An exposed protein surface that mixes hydrocarbon side chains, charged groups and bare backbone poses a chemical problem: a binder must displace water from the nonpolar parts without stranding the polar ones. The site on this N-acetyltransferase was such a surface, spread over strands, neighboring helices and loops. All structures and outcomes here were computed, with each verdict resting on a predicted interface rather than an experiment.

Target sequence: MLEIVPVTLRQANEFVTKYHRHHKASRGHKFSIGVCDGEKLVGVCICGRPVSRYLDDNKTLEVNRLCTDGTYNACSILYAAAYRAAIAMGYKRVITYILESEPGTSLKAAGYKCEGRAGGLEWNGRSKPKNEEQYPHEMKTRWVKEK

Starting minibinder sequence: QERLRREYADFFRILHYAFTGVGDRRTVEQQIEYARETRERARDPASALRAFDELIAAVRDPADREIVERLKADFEEFVRQ

The predicted pose of the binder on its target:
Amino acid sequence: MLEIVPVTLRQANEFVTKYHRHHKASRGHKFSIGVCDGEKLVGVCICGRPVSRYLDDNKTLEVNRLCTDGTYNACSILYAAAYRAAIAMGYKRVITYILESEPGTSLKAAGYKCEGRAGGLEWNGRSKPKNEEQYPHEMKTRWVKEK
Amino acid sequence: QERLRREYADFFRILHYAFTGVGDRRTVEQQIEYARETRERARDPASALRAFDELIAAVRDPADREIVERLKADFEEFVRQ
Repeated sequence: MLEIVPVTLRQANEFVTKYHRHHKASRGHKFSIGVCDGEKLVGVCICGRPVSRYLDDNKTLEVNRLCTDGTYNACSILYAAAYRAAIAMGYKRVITYILESEPGTSLKAAGYKCEGRAGGLEWNGRSKPKNEEQYPHEMKTRWVKEK
Repeated sequence: QERLRREYADFFRILHYAFTGVGDRRTVEQQIEYARETRERARDPASALRAFDELIAAVRDPADREIVERLKADFEEFVRQ
């Protein structure tokens, strides 16, 4: 049975380092959440201010990092918990980003909606971006759940 | 209802850590034990309200304190039934 547990930023960062190579710029967390299976921590997420200053409106929380050990449902549980905690703190919406190639199954299960390519250029038809190498490397989609 | 009390306990724990940093010296195992203890405490409304009062007293940022005060008030309304 998966249960939500509080974690400090240090504990979340240690988990992320162990299971993922991404270095989190960890200064900007508002809170972090863990998920455990019995006595074992199986996932964490780190939540804070949006990285985009255009979205940083004091009403939007971003899940900046989410990492699990592969335990089934841990991602969707964390995304759902992040939303409910954010609402309890007075935020109006939660956003996060995943690679465009990722289907977002856990986000859909947690009630998030895809808003399309994040920070993506509004392509104006000069020459269409055709190169898949450019898309998979840099393109992300933004997902949102609003109150 | 029992489910709503558990939700308040879960969010209380998250806010407690976020606003005070009280977990900095805990192991992950100790945090799991704390989570379970908080859920048990939420089953007794008087004990849960006391926990909210302790958190309100510990929070230094006035904006953060106001958030906890609102959550406490919501919990009080819920348990008044």

The 81-residue binder met the target mainly through two helices. Helix 1 reached from the target's I4 and P6, across strand residues F31 and I33, to a helix bearing R84, A85 and M89. Helix 2 lay against the target's N-terminal strand and its C36, E39 and L41. Each mutant was made from, and compared with, the parent sequence, meaning the best design at that point.

The swap I14A, in helix 1, made predicted binding weaker. The isoleucine had rested against the target's F31, I33 and A85, linking nonpolar surfaces on a strand and a helix. Alanine was probably too short to fill that space, although the mutant could not be placed on the target reliably enough to confirm this.

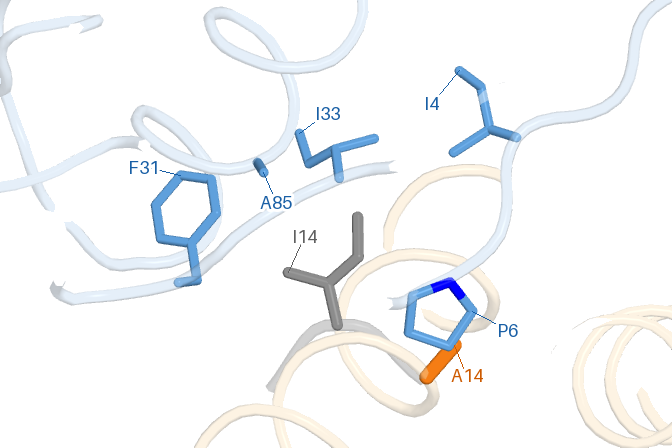
I14A is shown with target I4, P6, F31, I33 and A85, with the old side chain gray, the new one orange and target residues blue. In every panel, a dashed line is a polar contact in that particular model; only those that persist from model to model count as bonds in the text.

Q31R, in helix 2, was computed to be unfavorable. The glutamine had lain against the ring of target P6. A longer, charged arginine may have been hard to accommodate there, but the modelled complex was too uncertain to show where it went.

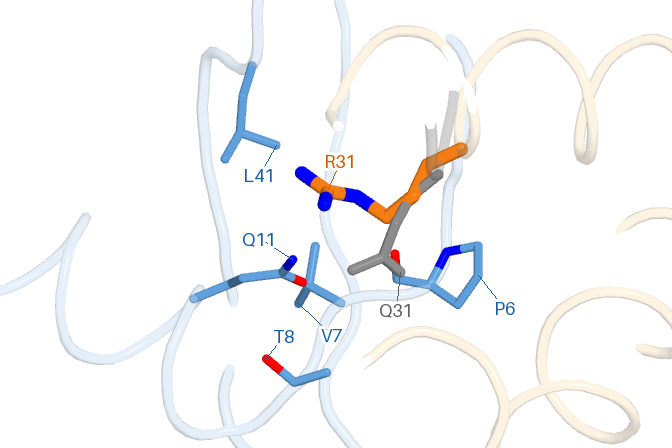
Q31R is shown with target P6, V7, T8, Q11 and L41.

With E7L, in helix 1, computed binding stayed about level. The glutamate's salt bridge to target R84 gave way to a glancing leucine contact. Helix 1 picked up packing against target A81, A88 and M89, but lost contacts elsewhere, including a hydrogen bond to the backbone of target I4. These changes may have offset one another, and the swap was not kept.

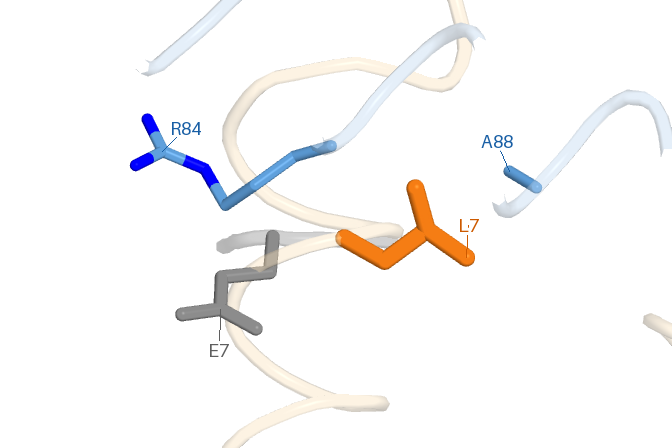
E7L appears beside target R84 and A88.

The mutant D24W, altered in the loop between helices 1 and 2, was expected to be a weaker binder. The aspartate had only grazed target T8 and R10, and no dependable arrangement emerged with tryptophan, so the contacts did not explain the result.

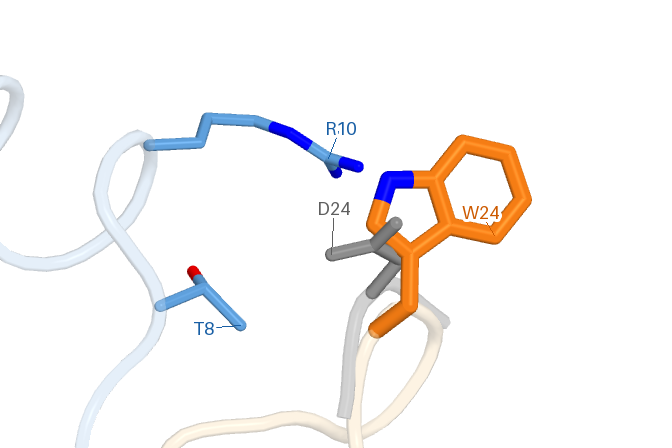
D24W is drawn with target T8 and R10.

Computed binding went down with R70P, in helix 4. The arginine had made no persistent contact with the target, and the mutant's placement was uncertain. Proline lacks the amide hydrogen needed for helical hydrogen bonding, so the likely cost was to the binder's own fold, about a turn from where its I67 met target M89.

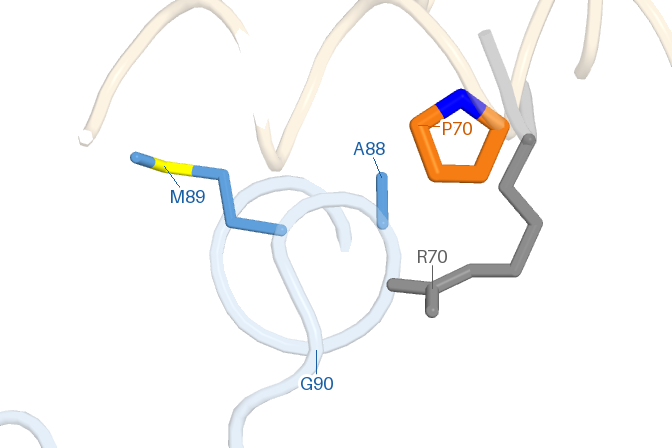
R70P is laid onto the parent sequence's pose, near target A88, M89 and G90.

For R13L, in helix 1, predicted binding was far stronger. The arginine had leaned on target P6 and hydrogen-bonded to the backbone of target I4, whereas leucine kept only the proline contact. A compact hydrocarbon probably suited that nonpolar ring better than a long, charged side chain did. Target E3 also exchanged its salt bridge with binder R39 for one with binder R6. This mutant became the parent sequence.

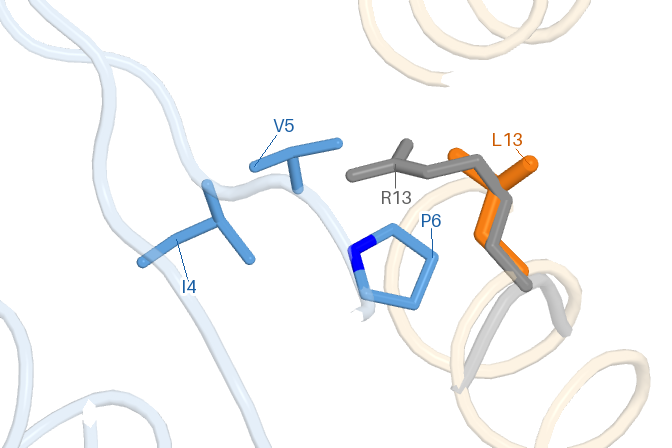
R13L is shown against target I4, V5 and P6.

Together, Y17W in helix 1 and Q31Y in helix 2 were computed to be strongly unfavorable. Tryptophan retained the old tyrosine's packing on target P6, V7 and T8 and added a hydrogen bond to the V7 backbone. Binder position 31 went from brushing target V5 and P6 to resting on target Q11, while binder E7 lost its salt bridge to target R84 and binder I32 left target V5. Two enlarged rings may have crowded this region, but neither swap could be blamed alone.

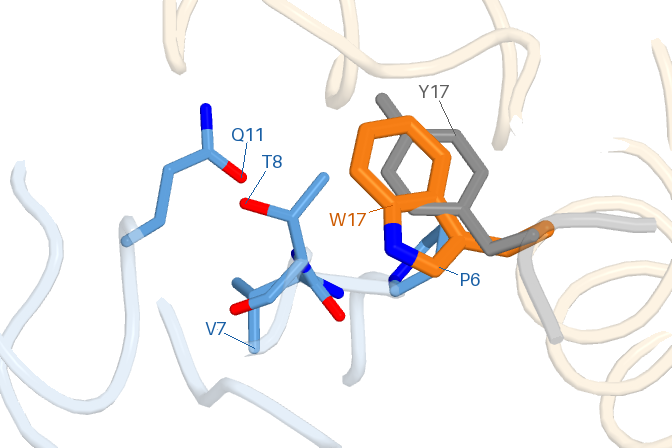
Y17W, one of the paired swaps, is shown with target P6, V7, T8 and Q11.

Computed binding went up with Y17S, which was carried forward. Serine only skimmed target P6 and V7, giving up the tyrosine's packing along P6 to T8. Elsewhere, the backbone of binder R26 gained a hydrogen bond to target R10 and binder A35 settled on target V5, although salt bridges to target R84 and E3 were lost. The smaller side chain may have let the loop and helix 2 seat more comfortably.

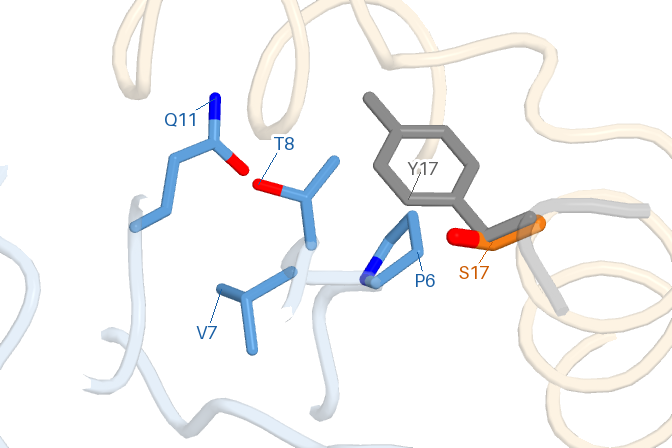
Y17S appears with target P6, V7, T8 and Q11.

I32R, in helix 2, gave weaker predicted binding. Arginine reached the same target residues as isoleucine, V5, C36 and E39, but formed no salt bridge with the glutamate. Instead, binder R36 lost its own bridge to target E39, and binder A35 came away from target V5. A second positive charge one turn from R36 may have disturbed an existing pairing.

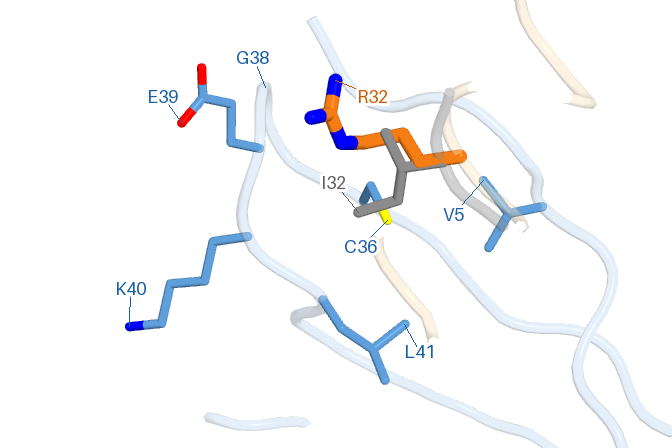
I32R is drawn among target V5, C36, G38, E39, K40 and L41.

The helix 1 mutant A18E was expected to be a weaker binder than the parent sequence. Both side chains lay against target F31, so the swap put a carboxylate on an aromatic surface, where shedding water was probably costly. Binder F19 also lost contact with target M89. A new salt bridge between binder D10 and target R84 apparently did not compensate.

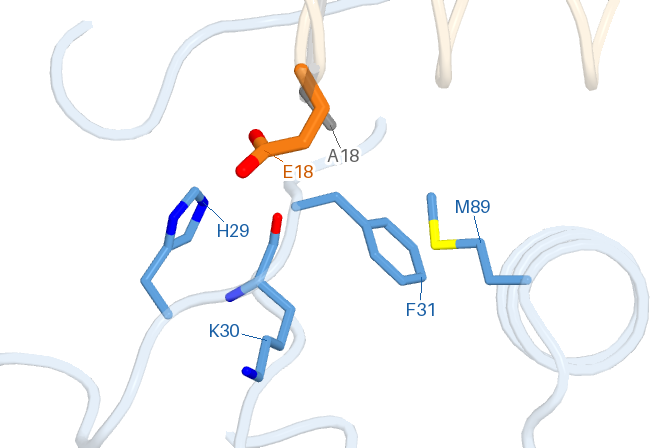
A18E is shown near target H29, K30, F31 and M89.

The combination of F11V in helix 1 and A48M in helix 3 was computed to be favorable, and both swaps entered the parent sequence. Valine kept the phenylalanine's contacts with target R84 and A85 but no longer reached A88. Binder E7 now packed against target R84 and binder D10 formed a salt bridge to it, while binder R26 lost its hydrogen bond to target R10. Position 48 had no lasting target contact before or after. The valine was thus the more obvious candidate, but an effect of methionine on the fold could not be excluded.

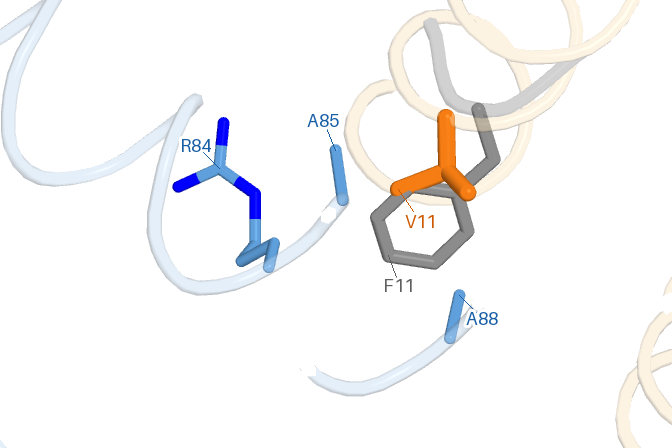
F11V, one of the paired swaps, is shown with target R84, A85 and A88.

Predicted binding was essentially unchanged by E7Q, in helix 1, and the glutamate stayed. Both side chains lay alongside target R84. With binder D10 supplying the salt bridge, a charge at position 7 appeared dispensable.

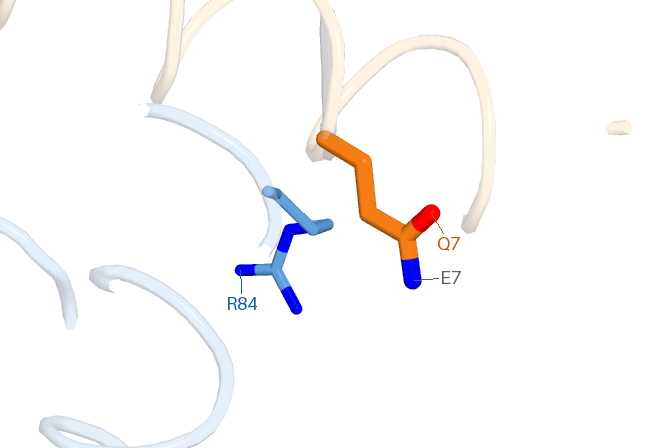
E7Q appears next to target R84.

A mutant carrying L15M in helix 1 and I32H in helix 2 was expected to bind about as well as the parent sequence. Methionine kept the leucine's contact with target M89 and extended to A88. Histidine covered target V5, C36 and E39, as isoleucine had, and added a hydrogen bond to the backbone of target G38. That bond may merely have replaced one to water, or the swaps may have cancelled out. Neither was retained.

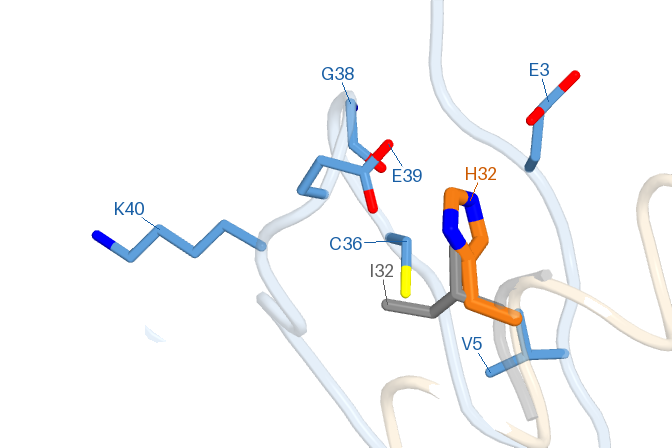
I32H, one of the paired swaps, is drawn with target E3, V5, C36, G38, E39 and K40.

With A35I, in helix 2, computed binding went down sharply. Alanine had sat on target V5, and isoleucine touched both V5 and P6. However, binder Q31 lost its packing on target P6 and its hydrogen bond to target Q11, and binder V28 also parted from Q11. New contacts elsewhere, including salt bridges to target E3, did not make up the difference. The branched side chain probably acted as a wedge where only a small group fitted.

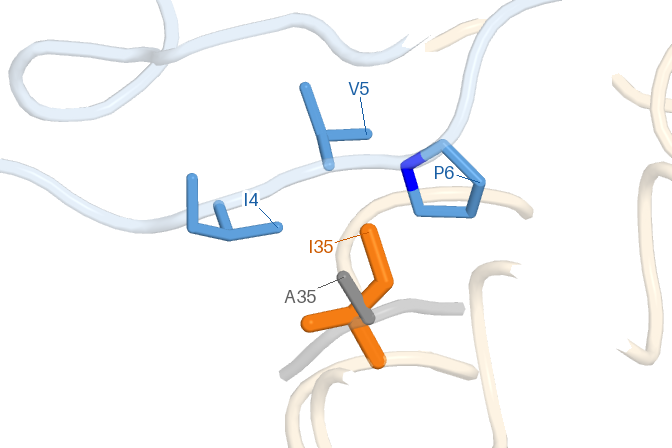
A35I is shown against target I4, V5 and P6.

Pairing D10E in helix 1 with I32V in helix 2 was computed to be neutral, and the parent sequence stood. Glutamate preserved the aspartate's contact with target I4 and salt bridge to target R84, and also reached A81. Valine held on to target C36 but not V5 or E39, while binder R6 gained a salt bridge to target E3. Gains along one helix may have balanced losses along the other.

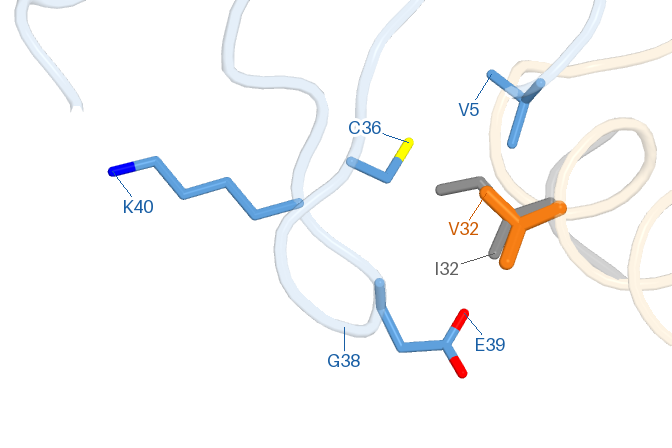
I32V, one of the paired swaps, appears with target V5, C36, G38, E39 and K40.

R6F in helix 1 and D24Y in the following loop left predicted binding about where it was, and neither was adopted. The arginine had only brushed target M1, and phenylalanine found no regular partner. Position 24 lost its backbone hydrogen bond to target R10, with tyrosine just grazing target T8 and R10. Both positions seemed peripheral, and the tolerance of tyrosine, albeit in a different background, argued against blaming the D24W result simply on an aromatic ring.

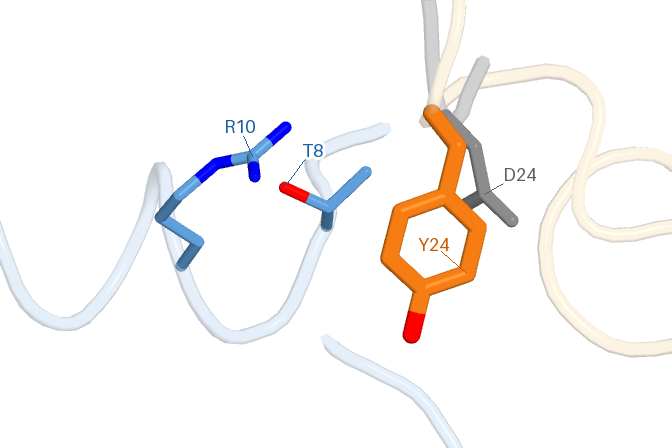
D24Y, one of the paired swaps, is shown beside target T8 and R10.

V11L, in helix 1, made little difference to computed binding, so valine remained. Leucine kept the contacts with target R84 and A85 and regained the one with A88 that phenylalanine had made. Reaching A88 therefore seemed neither necessary nor harmful in itself.

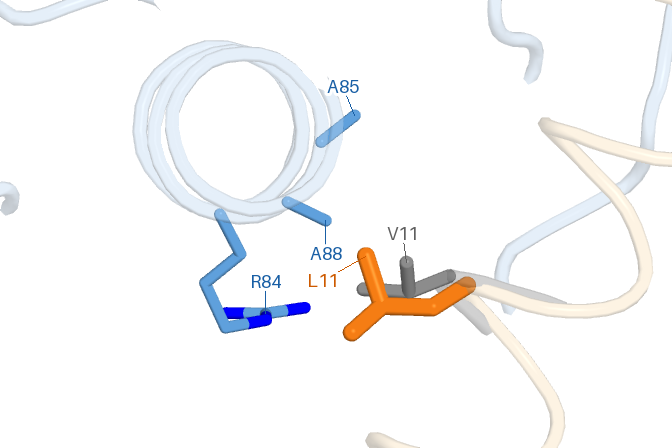
V11L is drawn with target R84, A85 and A88.

The helix 2 mutant Q31L was expected to be a comparable binder and was not taken forward. Leucine still lay on target P6 but could not make the glutamine's hydrogen bonds to the P6 backbone and target Q11, and binder A35 lost touch with target V5. A moderately sized side chain over the proline apparently mattered more than those bonds.

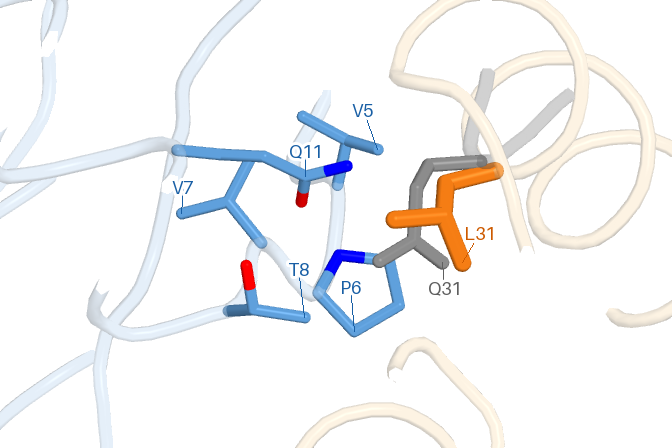
Q31L appears with target V5, P6, V7, T8 and Q11.

Computed binding held steady with L13V, in helix 1, and leucine was kept. Valine covered target P6 as leucine had, and binder R39 regained a salt bridge to target E3. The result fitted the idea that this position called for a compact nonpolar group rather than one exact shape.

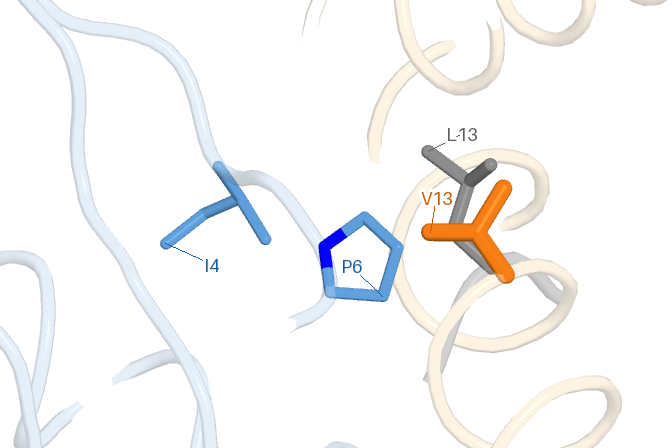
L13V is shown beside target I4 and P6.

The best design overall carried F11V, R13L, Y17S and A48M. Its predicted binding was far stronger than that of the starting sequence, and its interface was modelled with confidence.

Final sequence: QERLRREYADVFLILHSAFTGVGDRRTVEQQIEYARETRERARDPASMLRAFDELIAAVRDPADREIVERLKADFEEFVRQ

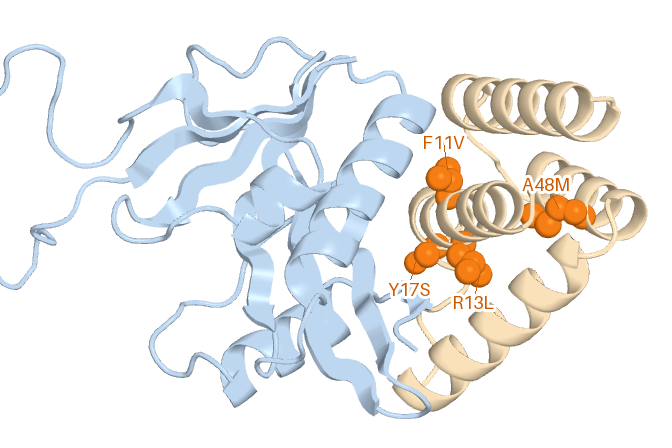
The whole final complex is shown with the target pale blue, the binder pale orange and the side chains that differ from the start as orange spheres.

Taken together, the predictions favored a closely fitted nonpolar center with polar partners around it. On helix 1, that meant a substantial hydrophobic side chain at position 14 against target F31, I33 and A85, leucine or valine at 13 over target P6, and a small residue at 17. Valine or leucine served at 11, while binder L15, F19 and, from helix 4, I67 gathered around target M89. On helix 2, the predictions favored alanine at 35 over target V5, glutamine or leucine at 31, and a side chain such as isoleucine at 32 against target C36.

The modelled polar contacts paired binder D10 with target R84 and binder R36 with target E3 and E39, while the binder's loop backbone hydrogen-bonded to target R10 and Q11, although none of these was tested in isolation. The predictions disfavored arginine at binder positions 13, 31 and 32, glutamate at 18, tryptophan at 24, proline within helix 4, and trimming I14 to alanine. They most strongly disfavored added bulk facing the target's N-terminal strand, at position 35 or at 17 and 31 together, even when the larger side chains made new contacts of their own.